# Mutating a nanobody against toxin HicA

The target is toxin HicA from Micrococcales: MAGIDKIEKQARNSPENVSYTDMIKLCTHYFGEPRSGSGSHNAIFRMPWAGDPRINLQNKNGKAKPYQVKQALAAIDRSKEK

The starting nanobody, numbered sequentially along its chain: QVQLQESGGGLVQAGGSLRLSCAASGGTFTIEAMGWFRQAPGKEREFVAASDLKSGKTYYADSVRGRFTISRDNAKNTVYLEMNSLKPEDTAVYYCAAVWVGGEGVDDEDYYNFWGQGTQVTVSS

Backbone model:
């Protein structure tokens, strides 16, 4: 998955410089299709773990918020620890 | 898996006090902040208080400032909400929430990754 691998590397190297659209693609790859939140700019990804944890992505001027990028990467790392 | 468990809710008379607890267990993630939200019947869930566990900074909704105190026990990954001078308007289900990577917006529901099941607080007149 050449596009996903590149997005993932970019997110780890520069979480402040990842587009919202790219983060949607990345999280969809690992966690499936998002649901819309109550606002038009929110995407919600439910994790497959007990307690129903969530990753929220918000579109801020075309970019994902850096802390939400970091939250998503932590969840991706968790998903690989099997 | 991280799980959040609230306790300490109950029935109390107006003017009284309660202490809520929220323990994070099973922790694969380091918890960087924890907060409390509440939802009264027929209303939307609203922010009550939060603690940034890295900096120790605390945050309160205006409606509870000076009456409620959030505190923490780092040894147990537990936060407490000490509620004093309770009013009937404080009646709600209180939810604990936590986040594994902190940032801005502790009063925003979308900030938090984990949610507890809630504990009922009822304040009688």
């Amino acid at each position: 998955m050449a596009g996903i691998d590149k997005i993932e590397k970019q997110a780890r190297n520069s979480p402040e410089n990842v587009s919202y659209t790219d983060m949607i693609k990345l999280c969809t790859h690992y966690f499936g299709e998002p649901r819309s939140g109550s606002g038009s700019h929110n995407a919600i990804f439910r994790m497959p773990w007990a307690g129903d944890p969530r990753i929220n992505l918000q579109n801020k001027n075309g970019k994902a918020k850096p802390y939400q990028v970091k939250q998503a990467l932590a969840a991706i790392d968790r998903s690989k620890e099997k | 898996q991280v799980q959040l468990q609230e306790s300490g809710g109950g029935l109390v008379q107006a003017g009284g006090s309660l202490r809520l607890s929220c323990a994070a267990s099973g922790g694969t993630f380091t918890i960087e902040a924890m907060g409390w939200f509440r939802q009264a019947p027929g209303k939307e869930r609203e922010f009550v208080a939060a603690s940034d566990l890295k900096s120790g900074k605390t945050y309160y909704a205006d409606s509870v400032r000076g009456r409620f105190t959030i505190s923490r026990d780092n040894a147990k990954n537990t936060v407490y909400l000490e509620m004093n001078s309770l009013k009937p308007e404080d009646t709600a289900v209180y939810y604990c929430a936590a986040v594994w990577v902190g940032g801005e917006g502790v009063d925003d529901e979308d900030y938090y990754n984990f949610w507890g099941q809630g504990t009922q607080v009822t304040v009688s007149s």

All structures and outcomes here are computed predictions, with no affinity measurements behind them.

## Val101 to Arg, Gly102 to Ile

In the nanobody's CDR3 loop, Val101 rests against target Lys70 and Gln71, its backbone hydrogen-bonding to Gln71, while Gly102 grazes target Tyr67. What do Arg and Ile do here?

They underperform the starting design in silico, and no reliable pose emerges. Arg may be repelled by Lys70, or Ile may restrict the loop.

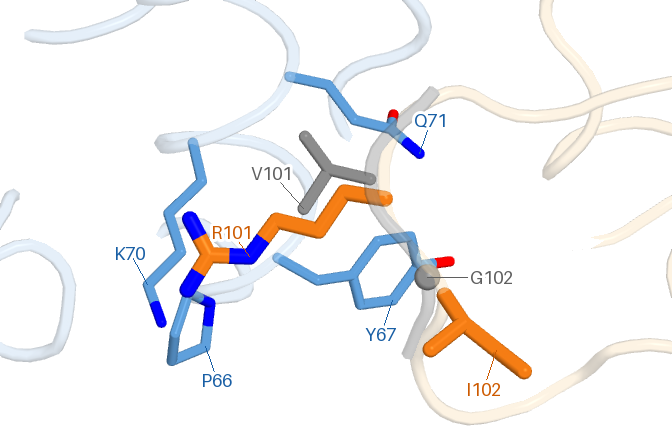
Val101 to Arg and Gly102 to Ile on the earlier pose, with old side chains gray, new ones orange, and target residues including Tyr67, Lys70 and Gln71 blue. In every panel, a dashed line is a polar contact in that particular model; the description keeps to bonds found in a majority of the models.

## Gly103 to Arg, Glu104 to Lys

CDR3's Gly103 and Glu104 only brush target Tyr67. What if they become Arg and Lys?

The pair is predicted to be harmful, leaving the nanobody's placement uncertain. Added positive charge may suit this lysine-bearing surface poorly.

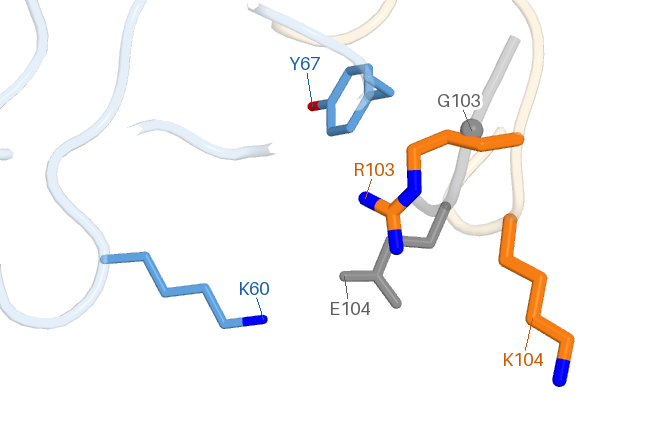
Gly103 to Arg and Glu104 to Lys, near target Lys60 and Tyr67.

## Trp100 to Arg, Val101 to Leu

CDR3's Trp100 lies against target Pro53, Ile55 and Gln71 and hydrogen-bonds to Gln71's backbone, while Val101 meets target Lys70 and Gln71. Can Arg and Leu stand in?

The variant is inferior by the score and lacks a dependable pose. Arg probably cannot reproduce the broad ring's fit, though Leu may contribute.

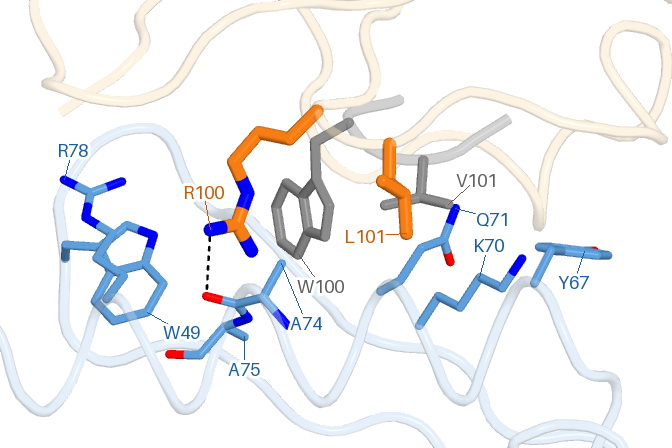
Trp100 to Arg and Val101 to Leu, near target Lys70, Gln71 and Ala75.

## Trp100 to Lys, Asp110 to Gln

CDR3's Asp110 touches target Asn56 and Gln58 and hydrogen-bonds to Asn42 and, through its backbone, Asn56. How does Gln fare there, with Lys replacing Trp100 against target Pro53?

This combination underperforms in silico. No trustworthy complex is modelled, plausibly because both a nonpolar anchor and a polar network are disturbed.

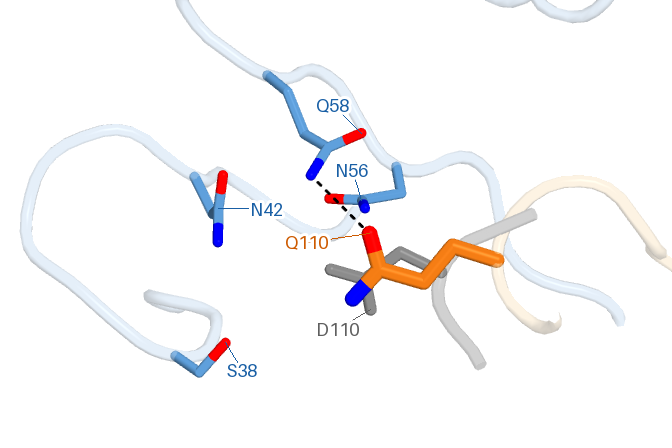
Asp110 to Gln, near target Asn42, Asn56 and Gln58.

## Thr28 to Ile, Gly103 to Arg

Thr28 in CDR1 leans on target Arg78, and Gly103 skims target Tyr67. What comes of Ile and Arg?

They are predicted to be harmless but bring no gain, so the starting design stays. Ile28 keeps the Arg78 contact, while Arg103 finds no lasting partner. This suggests that the earlier setback involving Arg103 depends on Lys104.

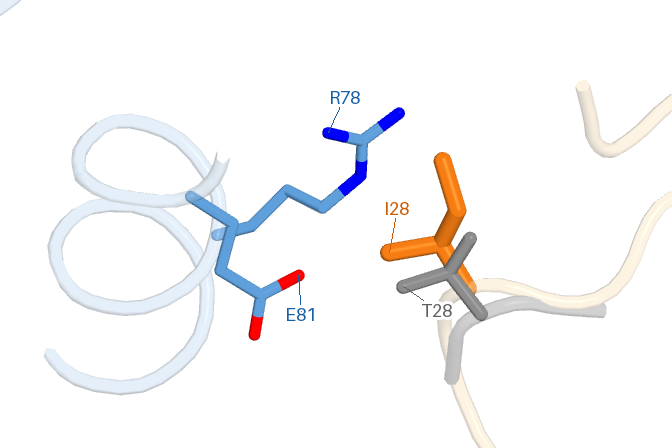
Thr28 to Ile, near target Arg78 and Glu81.

## Trp100 to Lys, Tyr111 to Ser

CDR3's Tyr111 sits against target Tyr67, its backbone hydrogen-bonding to Gln71, which Trp100 also touches. What if Trp100 becomes Lys and Tyr111 becomes Ser?

By the score, the result is inferior, with no convincing pose. Removing two aromatic side chains likely costs too much packing.

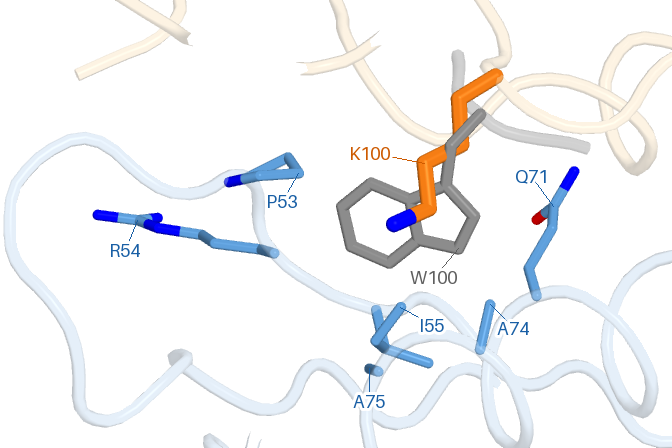
Trp100 to Lys, near target Pro53, Ile55 and Gln71.

## Thr28 to Phe, Gly103 to Asp

What about Phe for Thr28, against target Arg78, and Asp for Gly103, at the edge of target Tyr67?

This variant outperforms the start in silico and becomes the best design so far. Phe28 lies against Arg78, while Asp103 contacts Tyr67 and forms a salt bridge with target Lys70. Either the broader ring or the complementary charge could explain the gain.

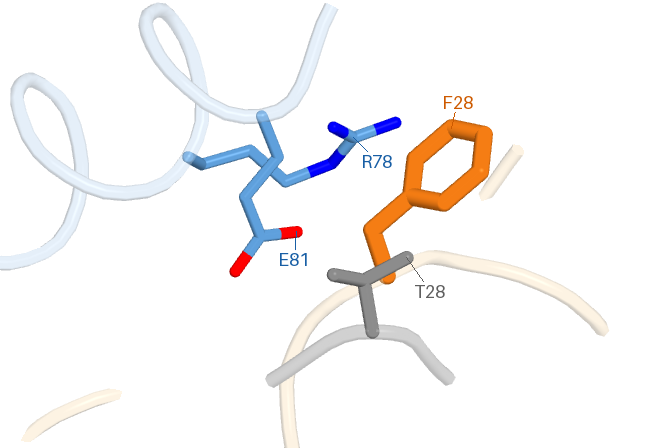
Thr28 to Phe, near target Arg78 and Glu81.

## Trp100 to Met, Tyr111 to Gln

Trp100 now touches target Pro53, Ile55, Gln71 and Ala75, and Tyr111 meets target Tyr67 and Gln71. How do Met and Gln compare?

They are predicted to be harmful. Gln111 preserves the tyrosine's contacts, but Met100 reaches only Gln71, without the hydrogen bond. Asp103's salt bridge and Asp110's bond to target Asn56 also disappear, suggesting that slimmer side chains loosen the loop.

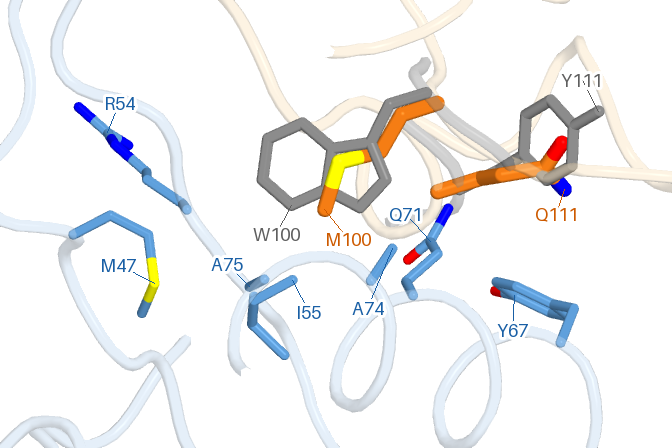
Trp100 to Met and Tyr111 to Gln, near target Ile55, Tyr67 and Gln71.

## Gly105 to Ser, Phe114 to Leu

In CDR3, Gly105 has no consistent target partner, and Phe114 rests on target Pro53. What follows from Ser and Leu?

The design is superior by the score, and both mutations carry forward. Ser105 reaches target Tyr67 and Leu114 retains Pro53, although Asp103's salt bridge is lost. Ser may steady the loop, or Leu may fit the proline better.

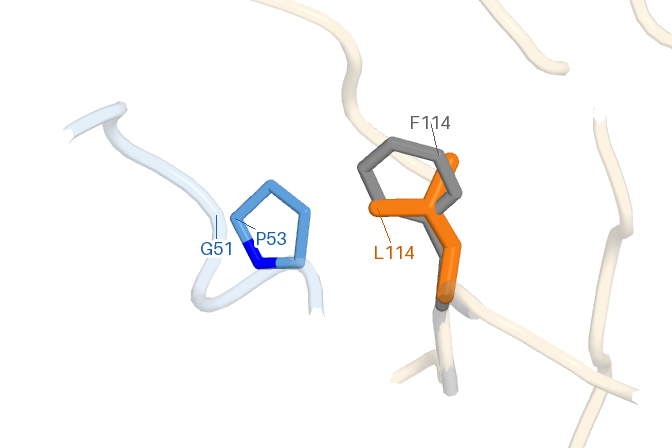
Phe114 to Leu, near target Gly51 and Pro53.

## Val99 to Pro, Leu114 to Phe

CDR3's Val99 grazes target Gln71, and Leu114 contacts target Pro53. What happens with Pro at 99 and Phe back at 114?

The variant greatly underperforms the best design so far in silico and cannot be placed reliably. Proline may distort the backbone beside Trp100, but its effect is not separated from the reversion's.

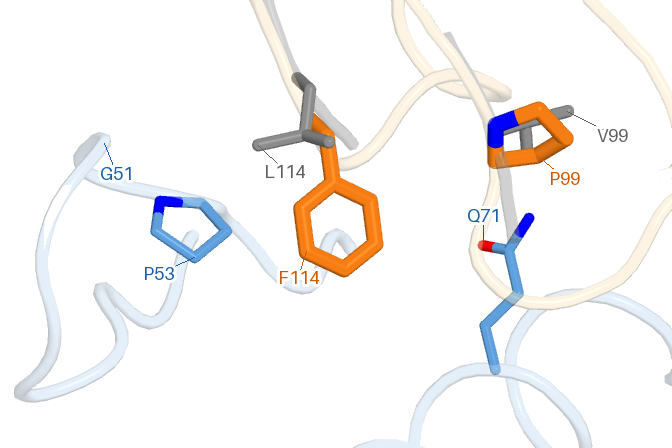
Val99 to Pro and Leu114 to Phe, near target Pro53 and Gln71.

## Trp100 to Gly, Ser105 to His

Trp100 spans target Pro53, Ile55 and Gln71, while Ser105 touches target Tyr67. How do Gly and His perform?

They are predicted to be very harmful, and the pose becomes uncertain. Glycine presumably leaves the ring's space empty, and His may add crowding.

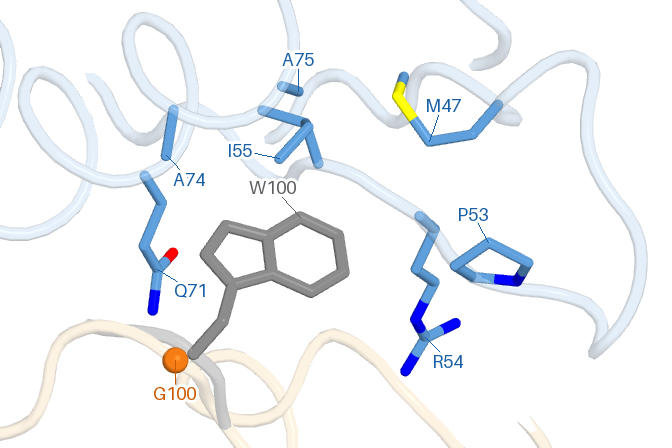
Trp100 to Gly, near target Pro53, Ile55 and Gln71.

## Trp100 to Tyr, Asp108 to Tyr

CDR3's Asp108 lightly brushes target Gln58, Lys65 and Tyr67. What if Tyr replaces both it and Trp100, which hydrogen-bonds to target Gln71?

The result is far inferior by the score, without a credible pose. Tyr may not match tryptophan's shape, and losing negative charge near Lys65 may also matter.

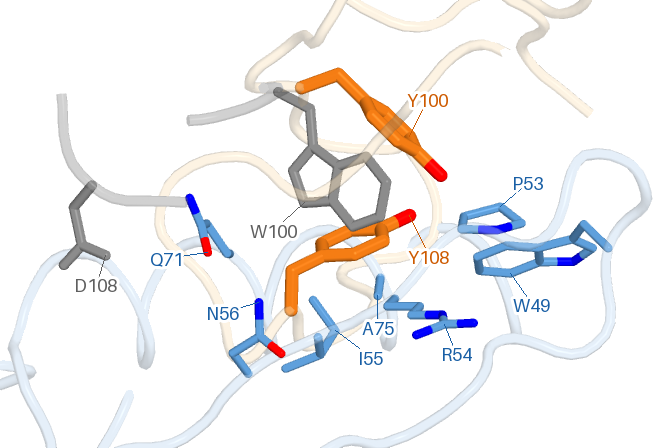
Trp100 to Tyr and Asp108 to Tyr on the earlier pose, with target Pro53, Ile55 and Gln71.

## Gly27 to Phe, Glu32 to Lys

Neither Gly27 nor Glu32 in CDR1 holds a steady contact with the target. Do Phe and Lys make a difference?

The pair is predicted to be very helpful and joins the best design so far. Neither new residue engages the target consistently. Elsewhere, framework Val2 gains a backbone-to-backbone hydrogen bond with target Ala50 and settles against Gly51 and Pro53, while Phe28 loses a backbone bond to target Arg78. The benefit seems indirect, perhaps through loop shape.

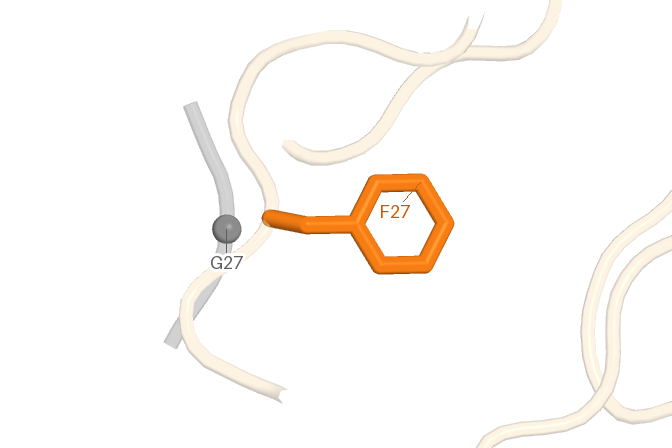
Gly27 to Phe, with no target residue close enough to draw.

## Asp108 to Glu, Asn113 to Tyr

Asp108 skims target Gln58, Lys65 and Tyr67, while CDR3's Asn113 hydrogen-bonds to target Gln71 and the backbone of Arg54. How do Glu and Tyr fare?

In silico they underperform badly, yielding no dependable pose. Since Glu keeps the charge, the likelier cause is bulky Tyr disrupting asparagine's hydrogen bonds.

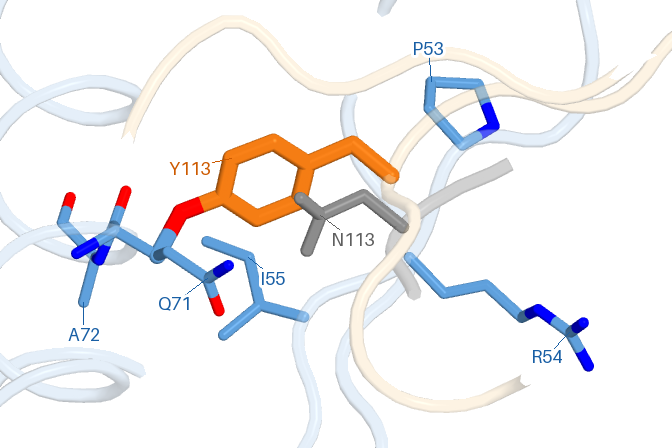
Asn113 to Tyr, near target Arg54, Ile55 and Gln71.

## Asp110 to Pro, Tyr111 to Ile

Asp110 now hydrogen-bonds to target Asn42, Asn56 and Gln58, and Tyr111 contacts target Tyr67 and Gln71. What do Pro and Ile change?

By the score, this design is far inferior. Ile111 keeps both partners and Glu104 gains contact with Tyr67, but Pro110 loses the bonds to Asn42 and Gln58, and Val2 loses its hold. Those losses probably outweigh the added packing.

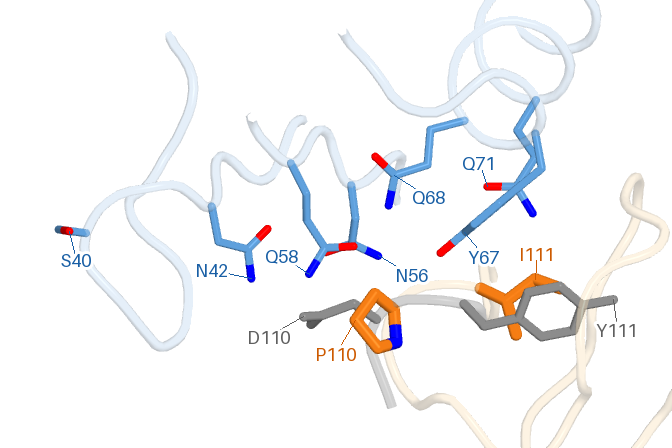
Asp110 to Pro and Tyr111 to Ile, near target Asn42, Asn56, Gln58 and Tyr67.

## Asp108 to Trp, Leu114 to Gly

What if Trp replaces Asp108, on the fringe of target Lys65, and Gly replaces Leu114, against target Pro53?

These mutations are predicted to be strongly harmful, with no reliable placement. Gly may leave Pro53 uncovered, while Trp removes a potentially useful charge.

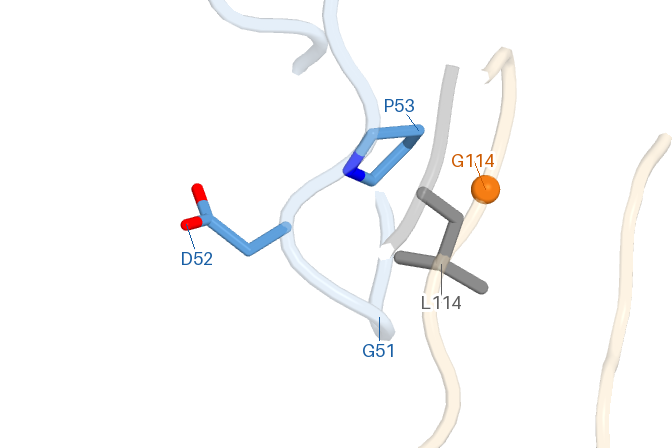
Leu114 to Gly, near target Gly51, Asp52 and Pro53.

## Tyr111 to Asn, Tyr112 to Gln

Tyr111 engages target Tyr67 and Gln71, whereas neighboring Tyr112 just reaches target Asn56. Can Asn and Gln take their places?

The variant underperforms by a wide margin in silico. Asn111 merely grazes target Asn56 and Gln58, and Gln112 has no stable partner. The nanobody shifts, losing Val2's contacts and bringing Phe29 to target Gln71 and Asp110 to target Gly37 and Ser38. The tyrosines may help position CDR3.

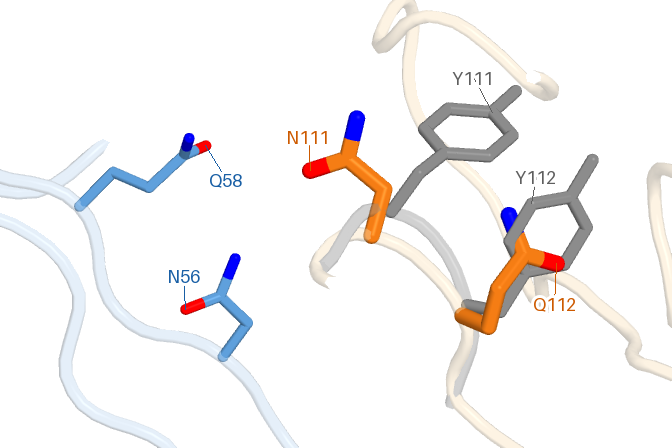
Tyr111 to Asn and Tyr112 to Gln near target Asn56 and Gln58, with the earlier nanobody laid onto the variant's pose.

## Val99 to Leu, Tyr111 to Val

Val99 brushes target Gln71, and Tyr111 leans on target Tyr67 while bonding to Gln71. What is the effect of Leu and Val?

The design is much inferior by the score. Leu99 makes no lasting contact, and although Val111 keeps both partners, Asp103 leaves Tyr67 and Asp110 loses its bond to target Asn42 and its packing against Asn56. The tyrosine ring may support these surrounding contacts, though Leu could also disturb them.

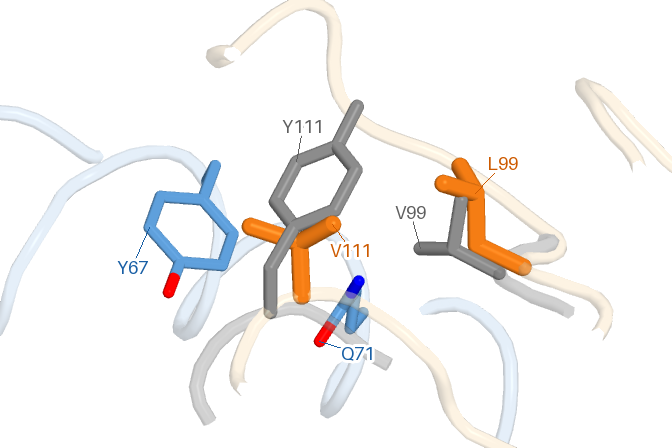
Val99 to Leu and Tyr111 to Val, near target Tyr67 and Gln71.

## The mutations carried forward

The overall best design combines Gly27 to Phe, Thr28 to Phe, Glu32 to Lys, Gly103 to Asp, Gly105 to Ser and Phe114 to Leu. It far outperforms the start in silico and has a confidently predicted interface.

Its sequence is: QVQLQESGGGLVQAGGSLRLSCAASGFFFTIKAMGWFRQAPGKEREFVAASDLKSGKTYYADSVRGRFTISRDNAKNTVYLEMNSLKPEDTAVYYCAAVWVGDESVDDEDYYNLWGQGTQVTVSS

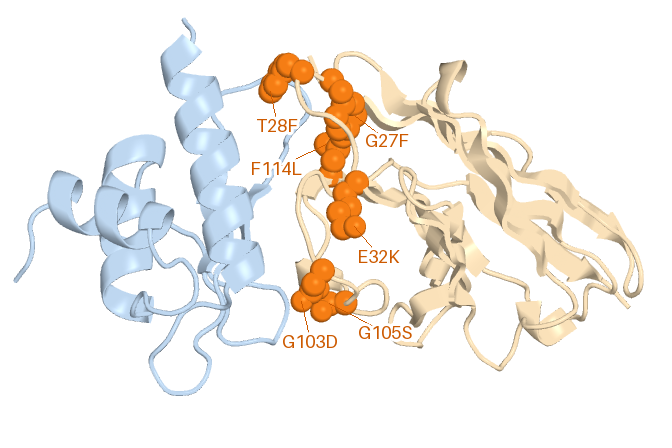
The final complex, with the target pale blue, the nanobody pale orange and the mutated side chains as orange spheres.

What does HicA want from a binder?

The predictions favor a CDR3 gathered around target Gln71, which takes hydrogen bonds from nanobody Trp100, Val101, Tyr111 and Asn113. They favor tryptophan's large ring at 100 against target Pro53 and Ile55, an aromatic side chain at 111 against target Tyr67, and compact polar ones at 110 and 113.

Around that core, the favored design sets Phe28 and Phe29 against target Trp49 and Arg78, Val2 and Leu114 against target Pro53, and Asp103 against target Tyr67. Gains come from the margins, including residues without steady target contact, though paired mutations leave individual credit uncertain.

The predictions argue against replacing Trp100 or Tyr111, putting proline at 99 or 110, adding bulk at 113, removing the side chain at 114, or building up positive charge in CDR3.